# Fitting a nanobody to the helices and strands of a SLAP domain protein

A site that mixes oily and polar side chains poses a chemical problem: a binder must cover the nonpolar surface without stranding charges or hydrogen-bonding groups away from water. The target here, a SLAP domain-containing protein from Savagea, presents such a mixture across helices and strands. All structures and binding effects that follow are computer predictions, not measurements.

Target sequence: MQIQFHPTWERQLSKSDLDIWKQTYETSTSKTNERFSPILPVRKKDGGIAVHTFIQNASDHILRIEAPKMNYETNNTLIATAQFPYTLEIPANSVMPWTFVFSKTMLRNDEHLHGQLHWTNC

Starting nanobody sequence: QVQLVETGGGLVQAGGSLRLSCATSGFTIDGYLGGWYRQAPGKERELVASIFLFNVTKYADSVKGRFTISRDNAKNTISLEMNSLKPDDTAVYYCNIKDLFLFKLNNWGQGTQVTVSS

This is the structural model for those sequences.
Amino acid sequence: MQIQFHPTWERQLSKSDLDIWKQTYETSTSKTNERFSPILPVRKKDGGIAVHTFIQNASDHILRIEAPKMNYETNNTLIATAQFPYTLEIPANSVMPWTFVFSKTMLRNDEHLHGQLHWTNC
Amino acid sequence: QVQLVETGGGLVQAGGSLRLSCATSGFTIDGYLGGWYRQAPGKERELVASIFLFNVTKYADSVKGRFTISRDNAKNTISLEMNSLKPDDTAVYYCNIKDLFLFKLNNWGQGTQVTVSS
Repeated sequence: MQIQFHPTWERQLSKSDLDIWKQTYETSTSKTNERFSPILPVRKKDGGIAVHTFIQNASDHILRIEAPKMNYETNNTLIATAQFPYTLEIPANSVMPWTFVFSKTMLRNDEHLHGQLHWTNC
Repeated sequence: QVQLVETGGGLVQAGGSLRLSCATSGFTIDGYLGGWYRQAPGKERELVASIFLFNVTKYADSVKGRFTISRDNAKNTISLEMNSLKPDDTAVYYCNIKDLFLFKLNNWGQGTQVTVSS
């Protein structure tokens, strides 16, 4: 699969940054068909959680993620939930690095940092 | 506020070793791109080594095999071990921390002088 970048990321990343991302993807141990893998959460200063991930599309079709309702959860515990107002298009056989930012008001549980992402189109 | 403090520079004879350390405060360094850069007089600042997710590292060709970048998340430090130093390694060395996800951070230290005498 090829790494692809959202246009807003391409405007922020230098050539060196893009090369580091490509090397990072090639070294990544994520080899599953999971949609969001790996999961790299970071606690924000305001108490929210930024969840960094690769959005993986192993299919031969464009993956469209339209205004997704994202749940961030672990073992029957909902950590955070939000609906995001954007559309992402991941080309066939591609991965896209992305960050889902859950503000403090989106948290349902603040005892856990590590979890998994699930989404539905709305 | 993020603060970056370099230590470990100094004068050393050719063939010697130094270890640079960059202490960070105000956040954990896990998840950021860490790097060491250097600038000799009259030259542009150049990447020496960087470290990112999954301990992915990158080195300038001129230092490969002699320098090792490492990260200690518990101490919030990024280090550069420099072995087999040459006069051409003489420069001011800078620590850099950069956010490649949200682009909200790109901070530099003040630099530490490394001088390698023949």

Numbering runs sequentially along each chain, without an antibody scheme. Mutations are always in the binder, and each trial is built on and compared with the running best.

Initially, the binder's CDR2 loop lays F52, L53, F54 and V56 over a target surface that includes I20, W21, T24 and L40. In CDR3, K98 forms a salt bridge with target D17, while L100, F101, L102 and F103 cover a patch including target W9, L13, W21 and V101.

## CDR1 and CDR2 along the helical face

Trial 1 evaluates L33R, which is predicted neither to help nor to hurt binding. The CDR1 leucine only grazes target D17 and I20, whereas arginine forms a salt bridge with D17, and binder F54 gains target L40. The ion pair may merely repay the cost of taking its charges out of water. Leucine stays.

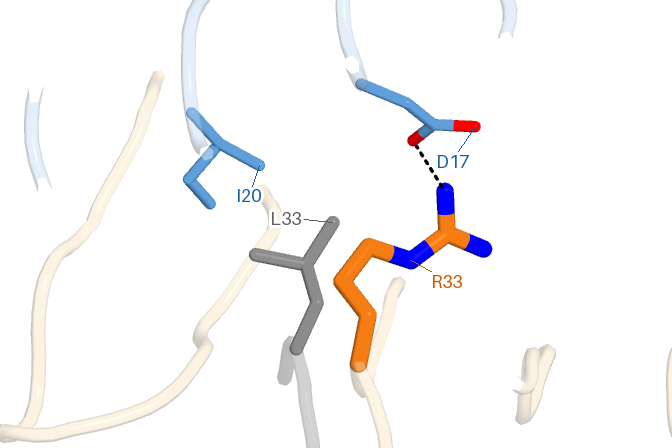
L33R near target D17 and I20, with the old side chain gray, the new one orange and target residues blue. Only one of the repeated predictions is pictured each time, with dashes for its possible hydrogen bonds; the text counts only contacts that most of the models share.

In trial 2, the D30S/K58L mutant is expected to bind more avidly than the running best. Position 30, in CDR1, makes no lasting contact either way. In CDR2, K58 skims target S16 and D19, while leucine settles against S16, though binder L53 loses target W21. Closer packing may help, but neither mutation is tested alone. Both are carried forward.

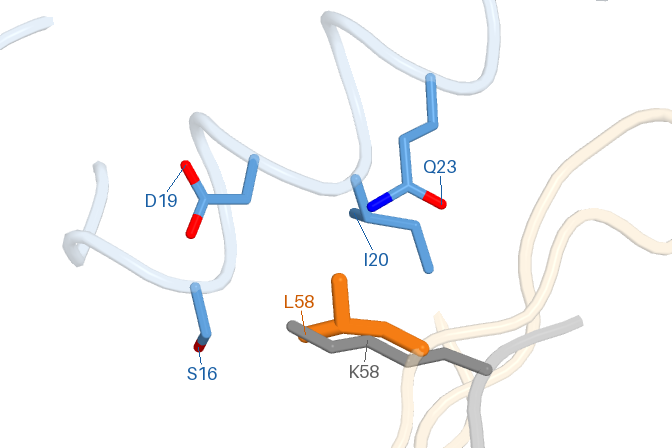
K58L with target S16, D19, I20 and Q23.

The V56Y/L58Y substitution of trial 3 sharply reduces predicted affinity. Binder V56 had rested on target Q23, T24 and T27, and L58 on S16, but the variant cannot be placed reliably. Two large rings may crowd the helix, although no new contacts are available to confirm this.

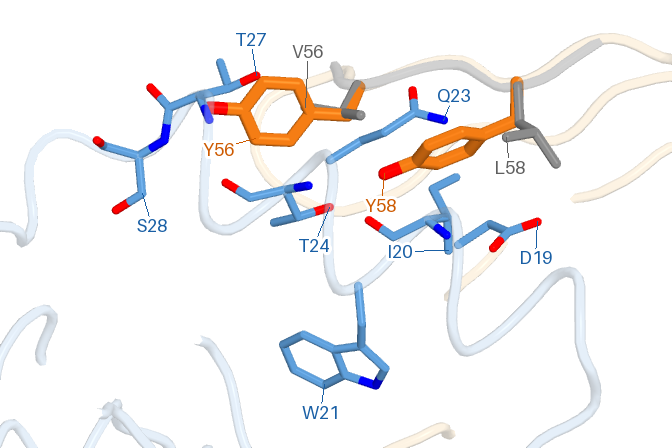
V56Y/L58Y laid onto the earlier design's pose, with target D19, I20, Q23, T24 and T27.

Trial 4's variant, S50P, is predicted to be strongly affinity-lowering. The CDR2 serine only brushes target I20, and with proline no dependable complex emerges. Proline removes a backbone NH and restricts the chain, so the damage plausibly lies in the binder's own shape.

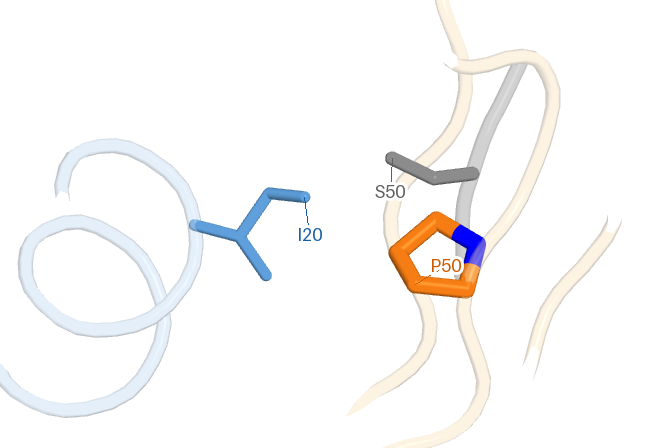
S50P beside target I20.

Trial 5, L53P, amounts to a large predicted setback. The leucine lies against target T24 and L40, while the proline variant has no trustworthy binding mode. Proline probably both shortens the nonpolar reach and bends CDR2.

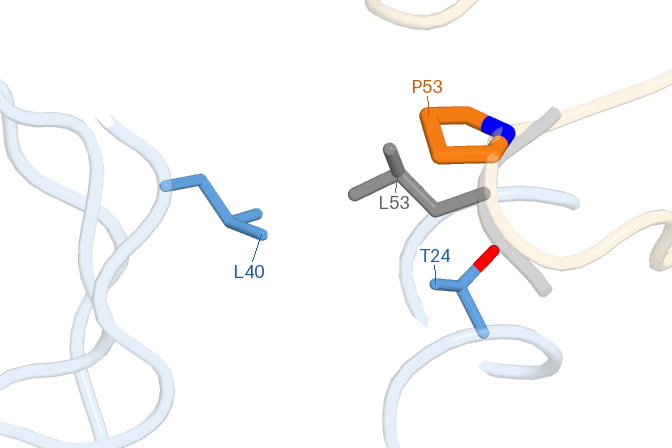
L53P laid onto the earlier design's pose, with target T24 and L40.

## The CDR3 patch and the CDR2 flank

The computed outcome of trial 6, L33F/F103D, is a large loss of binding. Binder F103 had covered target W9, Q12 and L13, and aspartate holds none of them. F33 gives up leucine's contact with target I20 and just grazes D17. Binder L53 and F54 also leave target T24. A small anion suits the largely oily patch poorly, but either mutation could contribute.

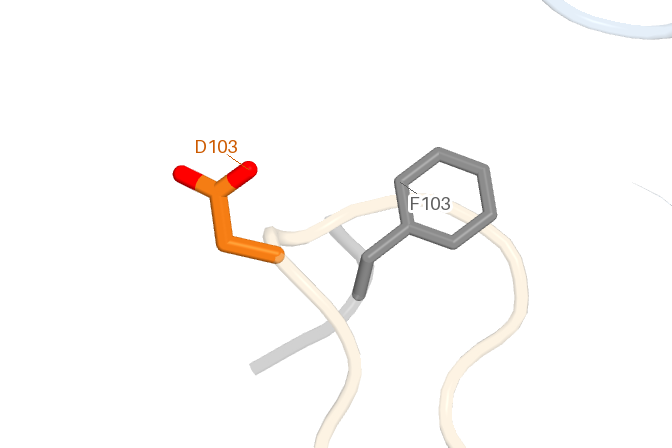
F103D, with the old binder laid onto the new pose and no target residue close enough to draw.

Trial 7 evaluates L58H, which is predicted to hurt binding. Leucine's contact with target S16 gives way to a glancing one with Q23. Binder L53 and L100 gain contacts with target W21, but L53 loses T24 and V56 loses Q23. The rigid ring seems to fit this stretch of helix less well.

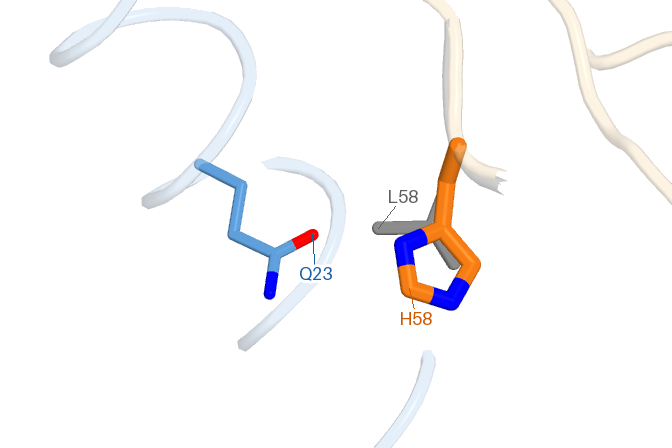
L58H near target Q23, with the old binder laid onto the new pose.

In trial 8, the S50P/L58T mutant should, by prediction, bind far less avidly than the running best. No reliable pose remains to compare with the old contacts at target I20 and S16. Since S50P does this alone, the trial says little about threonine.

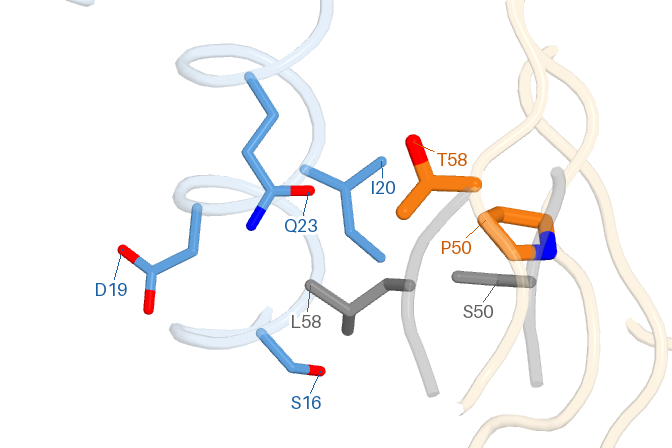
S50P/L58T with target S16, D19, I20 and Q23.

The F103H substitution of trial 9 reduces predicted affinity. Histidine touches target W9, Q12 and L13 just as phenylalanine does, so the contacts alone do not explain the loss. The more polar ring may gain less from burial in this arrangement.

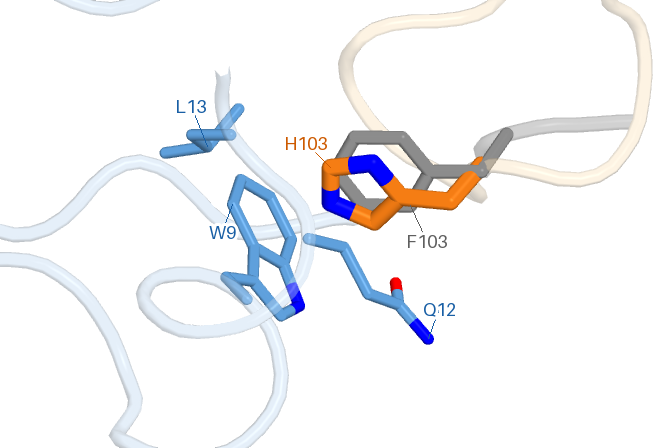
F103H against target W9, Q12 and L13.

Trial 10's variant, I51T/L102F, is modelled as strongly affinity-lowering. In CDR2, threonine loses isoleucine's faint contact with target I20. In CDR3, phenylalanine keeps target T99 and V101 but loses H52, and binder L53 leaves target T24. The ring may fit the strands badly, or threonine may weaken CDR2's support; the two effects cannot be separated.

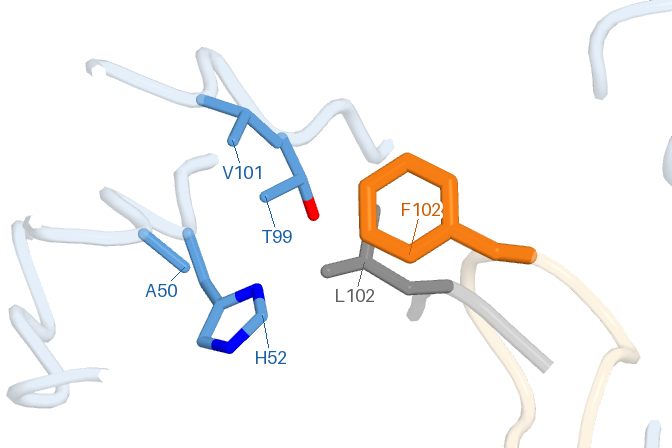
L102F with target A50, H52, T99 and V101.

## Where helix meets strand

Trial 11, F54L, is a predicted improvement. Phenylalanine sits on target T24 and S28, whereas leucine contacts S28 and L40. Binder L53 gains target W21 and H52, and L58 gains Q23, while F52 and L53 release T24 and F101 releases W21. The smaller, still nonpolar side chain apparently lets CDR2 settle toward the strands. F54L joins the running best.

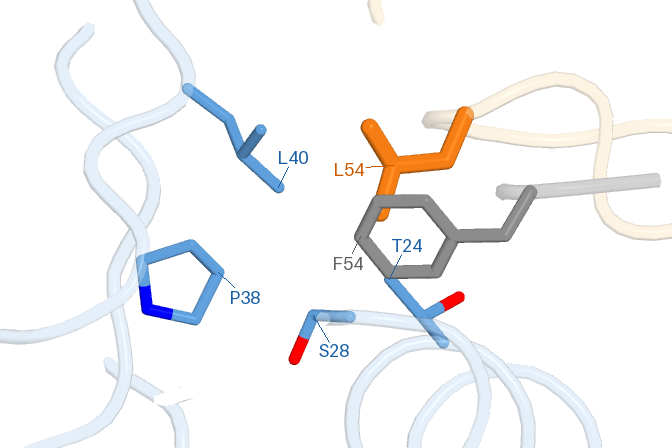
F54L among target T24, S28, P38 and L40.

The predicted outcome of trial 12, G31T, is a loss of binding. Threonine in CDR1 presses on target V42 and H52, which glycine hardly reaches. However, binder L53 loses target H52, L54 loses L40 and L58 loses Q23, while the earlier T24 contacts return. The added bulk seems to undo much of the rearrangement that came with F54L.

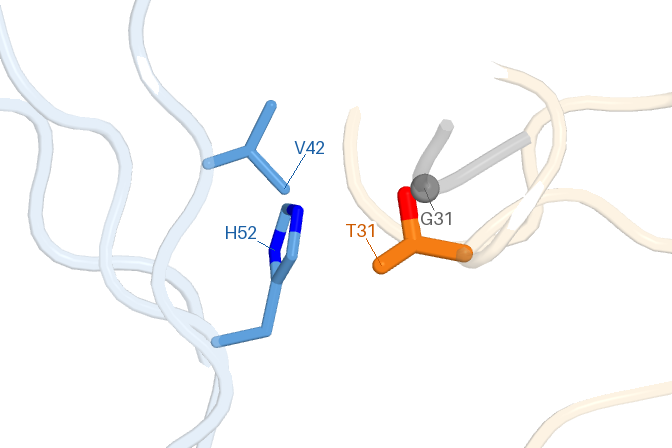
G31T beside target V42 and H52.

Trial 13 evaluates L58Q/F103Q, which leaves predicted binding about the same. Q58 keeps leucine's contact with target I20 but drops Q23. Q103 keeps target L13, gives up T8, W9 and Q12, and hydrogen-bonds to D17. That bond may offset lost packing, or one mutation may mask the other. Neither is kept.

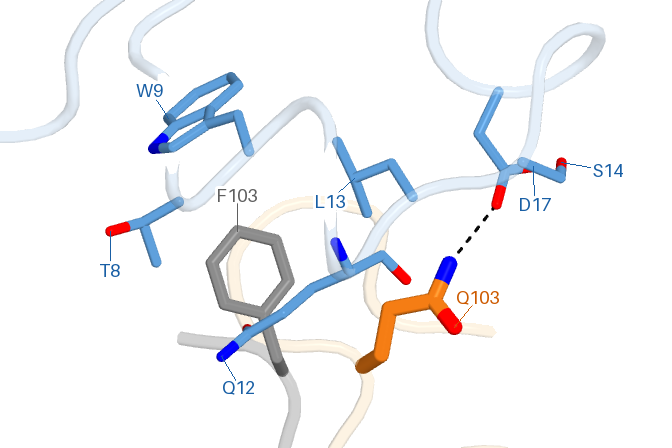
F103Q with target T8, W9, Q12, L13 and D17.

In trial 14, the G26L/S50Y mutant is expected to bind far less avidly than the running best. The backbone of G26, in CDR1, had hydrogen-bonded to target K45, and S50 lay just within reach of I20. The variant yields no credible pose. Either small residue may occupy a place with little room for bulk.

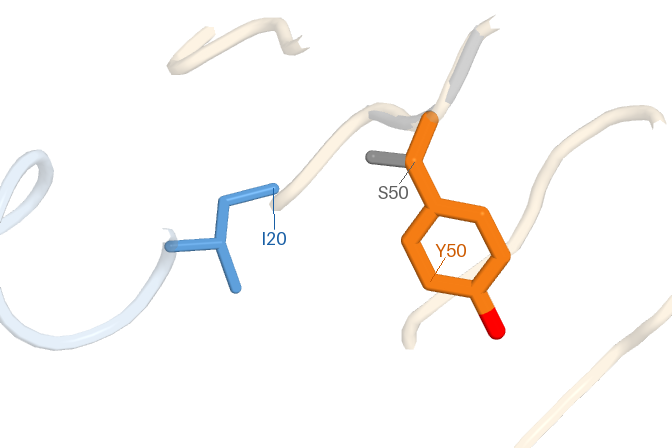
S50Y laid onto the earlier design's pose, near target I20.

## Around the target's S16 to W21 stretch

The S30E/L58R substitution of trial 15 enhances predicted affinity. E30 rests against target V42, which serine only skims. R58 keeps target I20, drops Q23 and hydrogen-bonds to S16, including its backbone. Contact with I20 also passes from binder L33 to L100. Arginine's long stem and polar tip plausibly suit this mixed surface, though E30 may share the credit. Both are carried forward.

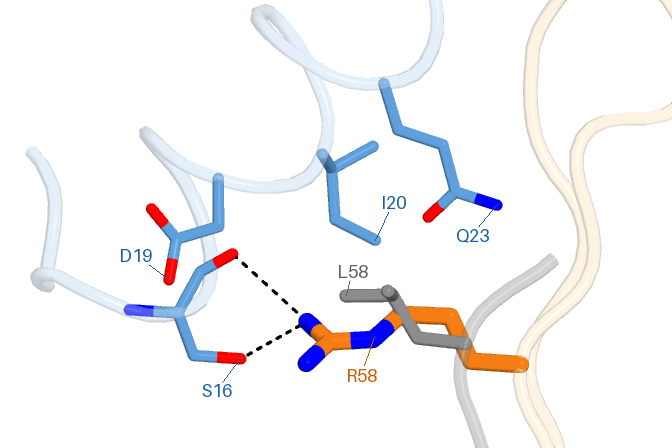
L58R with target S16, D19, I20 and Q23.

Trial 16's variant, L33Y/L100W, is predicted to be strongly affinity-lowering. Y33 sits more firmly on target I20 than leucine does. W100 retains target L13, D17, I20 and W21, but a hydrogen bond to D17 replaces the backbone bond to W21. CDR1 shifts too, gaining contacts through F27 and Y32 while E30 leaves target V42. The lost backbone bond or crowding could be responsible; the contacts do not settle it.

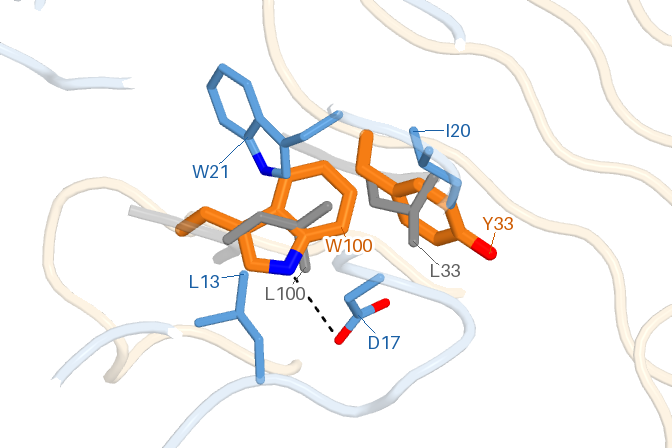
L33Y/L100W with target L13, D17, I20 and W21.

Trial 17, L33E/F101L, comes out as a large predicted setback. Glutamate puts a negative charge close to target D17, where leucine was uncharged. L101 keeps target W9 and T99 but trades H52 for W21, and binder L100 loses target L13 and I20. Repulsion is a likely contributor, though removing the ring may also matter.

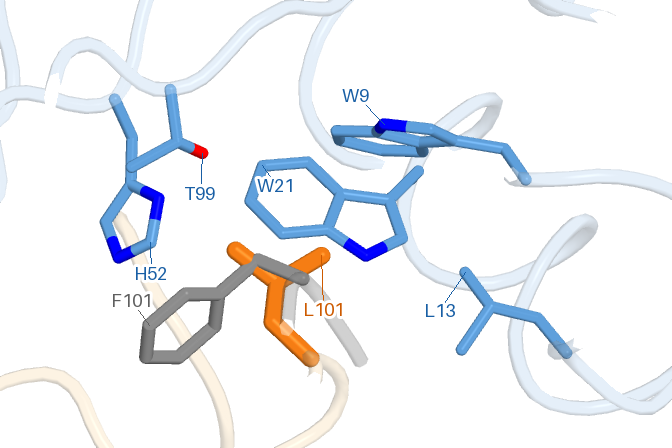
F101L among target W9, L13, W21, H52 and T99.

The modelled outcome of trial 18, F52M/L54K, is a large loss of binding. Binder F52 had covered target I20 and W21, and L54 had met S28 and L40; now the complex cannot be modelled with confidence. Losing the ring or bringing a charge toward L40 could each disrupt this nonpolar contact.

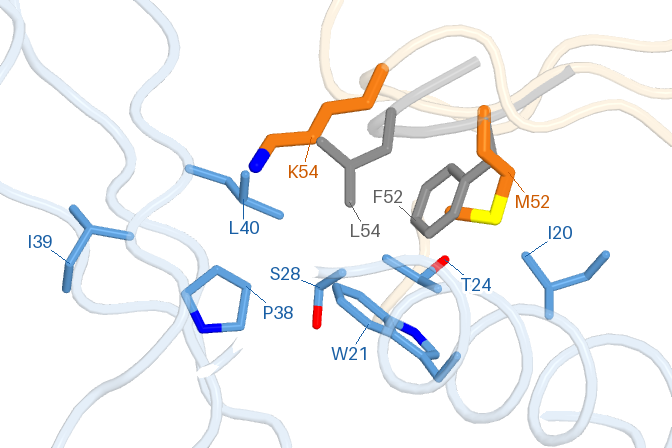
F52M/L54K laid onto the earlier design's pose, with target I20, W21, T24, S28 and L40.

Trial 19 evaluates L53V/V56F, which is predicted to hurt binding badly. The shorter V53 retains target L40 but loses W21 and H52. The larger F56 retains target Q23 and T24 but loses T27, and binder R58 loses a hydrogen bond to S16. Shrinking one side chain while enlarging the other may tilt CDR2 out of place.

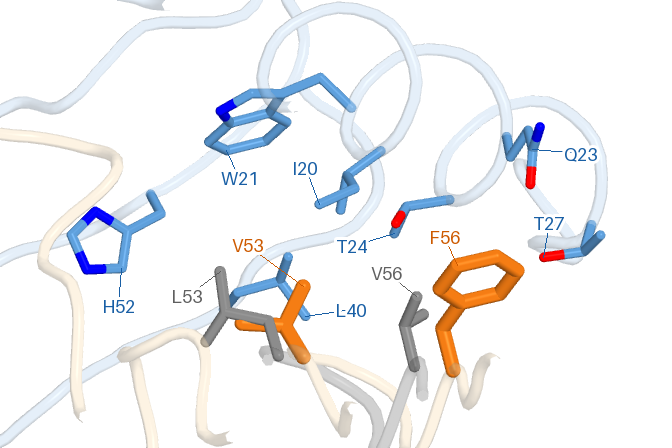
L53V/V56F with target W21, Q23, T24, T27, L40 and H52.

## What this target wants from a binder

The overall best is the design from trial 15, carrying D30E/F54L/K58R relative to the start. It is predicted to bind far better than the starting nanobody, and its interface is modelled with confidence.

Final sequence: QVQLVETGGGLVQAGGSLRLSCATSGFTIEGYLGGWYRQAPGKERELVASIFLLNVTRYADSVKGRFTISRDNAKNTISLEMNSLKPDDTAVYYCNIKDLFLFKLNNWGQGTQVTVSS

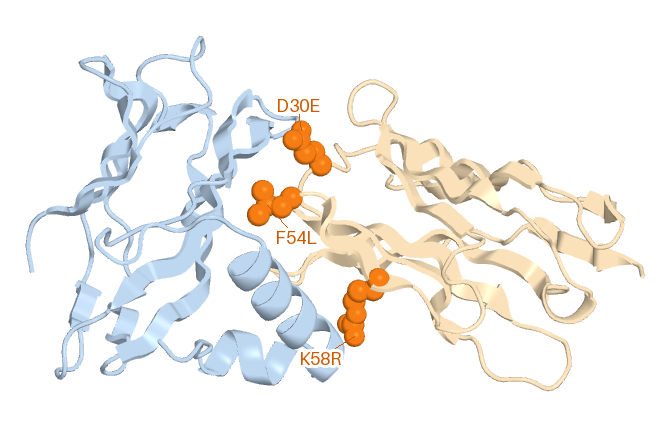
The final complex, with the target pale blue, the binder pale orange and side chains that differ from the start as orange spheres.

The predictions favor a closely fitted nonpolar centre. In CDR2, that means F52 on target I20 and W21, leucines at 53 and 54 reaching target L40, and compact V56 along the helix. In CDR3, it means L100 with its backbone bond to target W21, F101 and F103 against target W9, and L102 on target V101. Phenylalanine outperforms histidine at 103, although glutamine is tolerated there alongside Q58.

Around this centre, the favored design pairs binder K98 with target D17, R58 with S16, and E30 with V42. K98 is never varied, and R58 and E30 are supported only as a pair.

The predictions argue against proline at binder positions 50 and 53, threonine in place of G31, and histidine at 58. Less certainly, because the evidence comes from paired mutations, they disfavor acids at 33 and 103, lysine at 54, and larger rings at 33, 50, 56, 100 and 102. An added contact is favored only when the rest of the interface keeps its fit.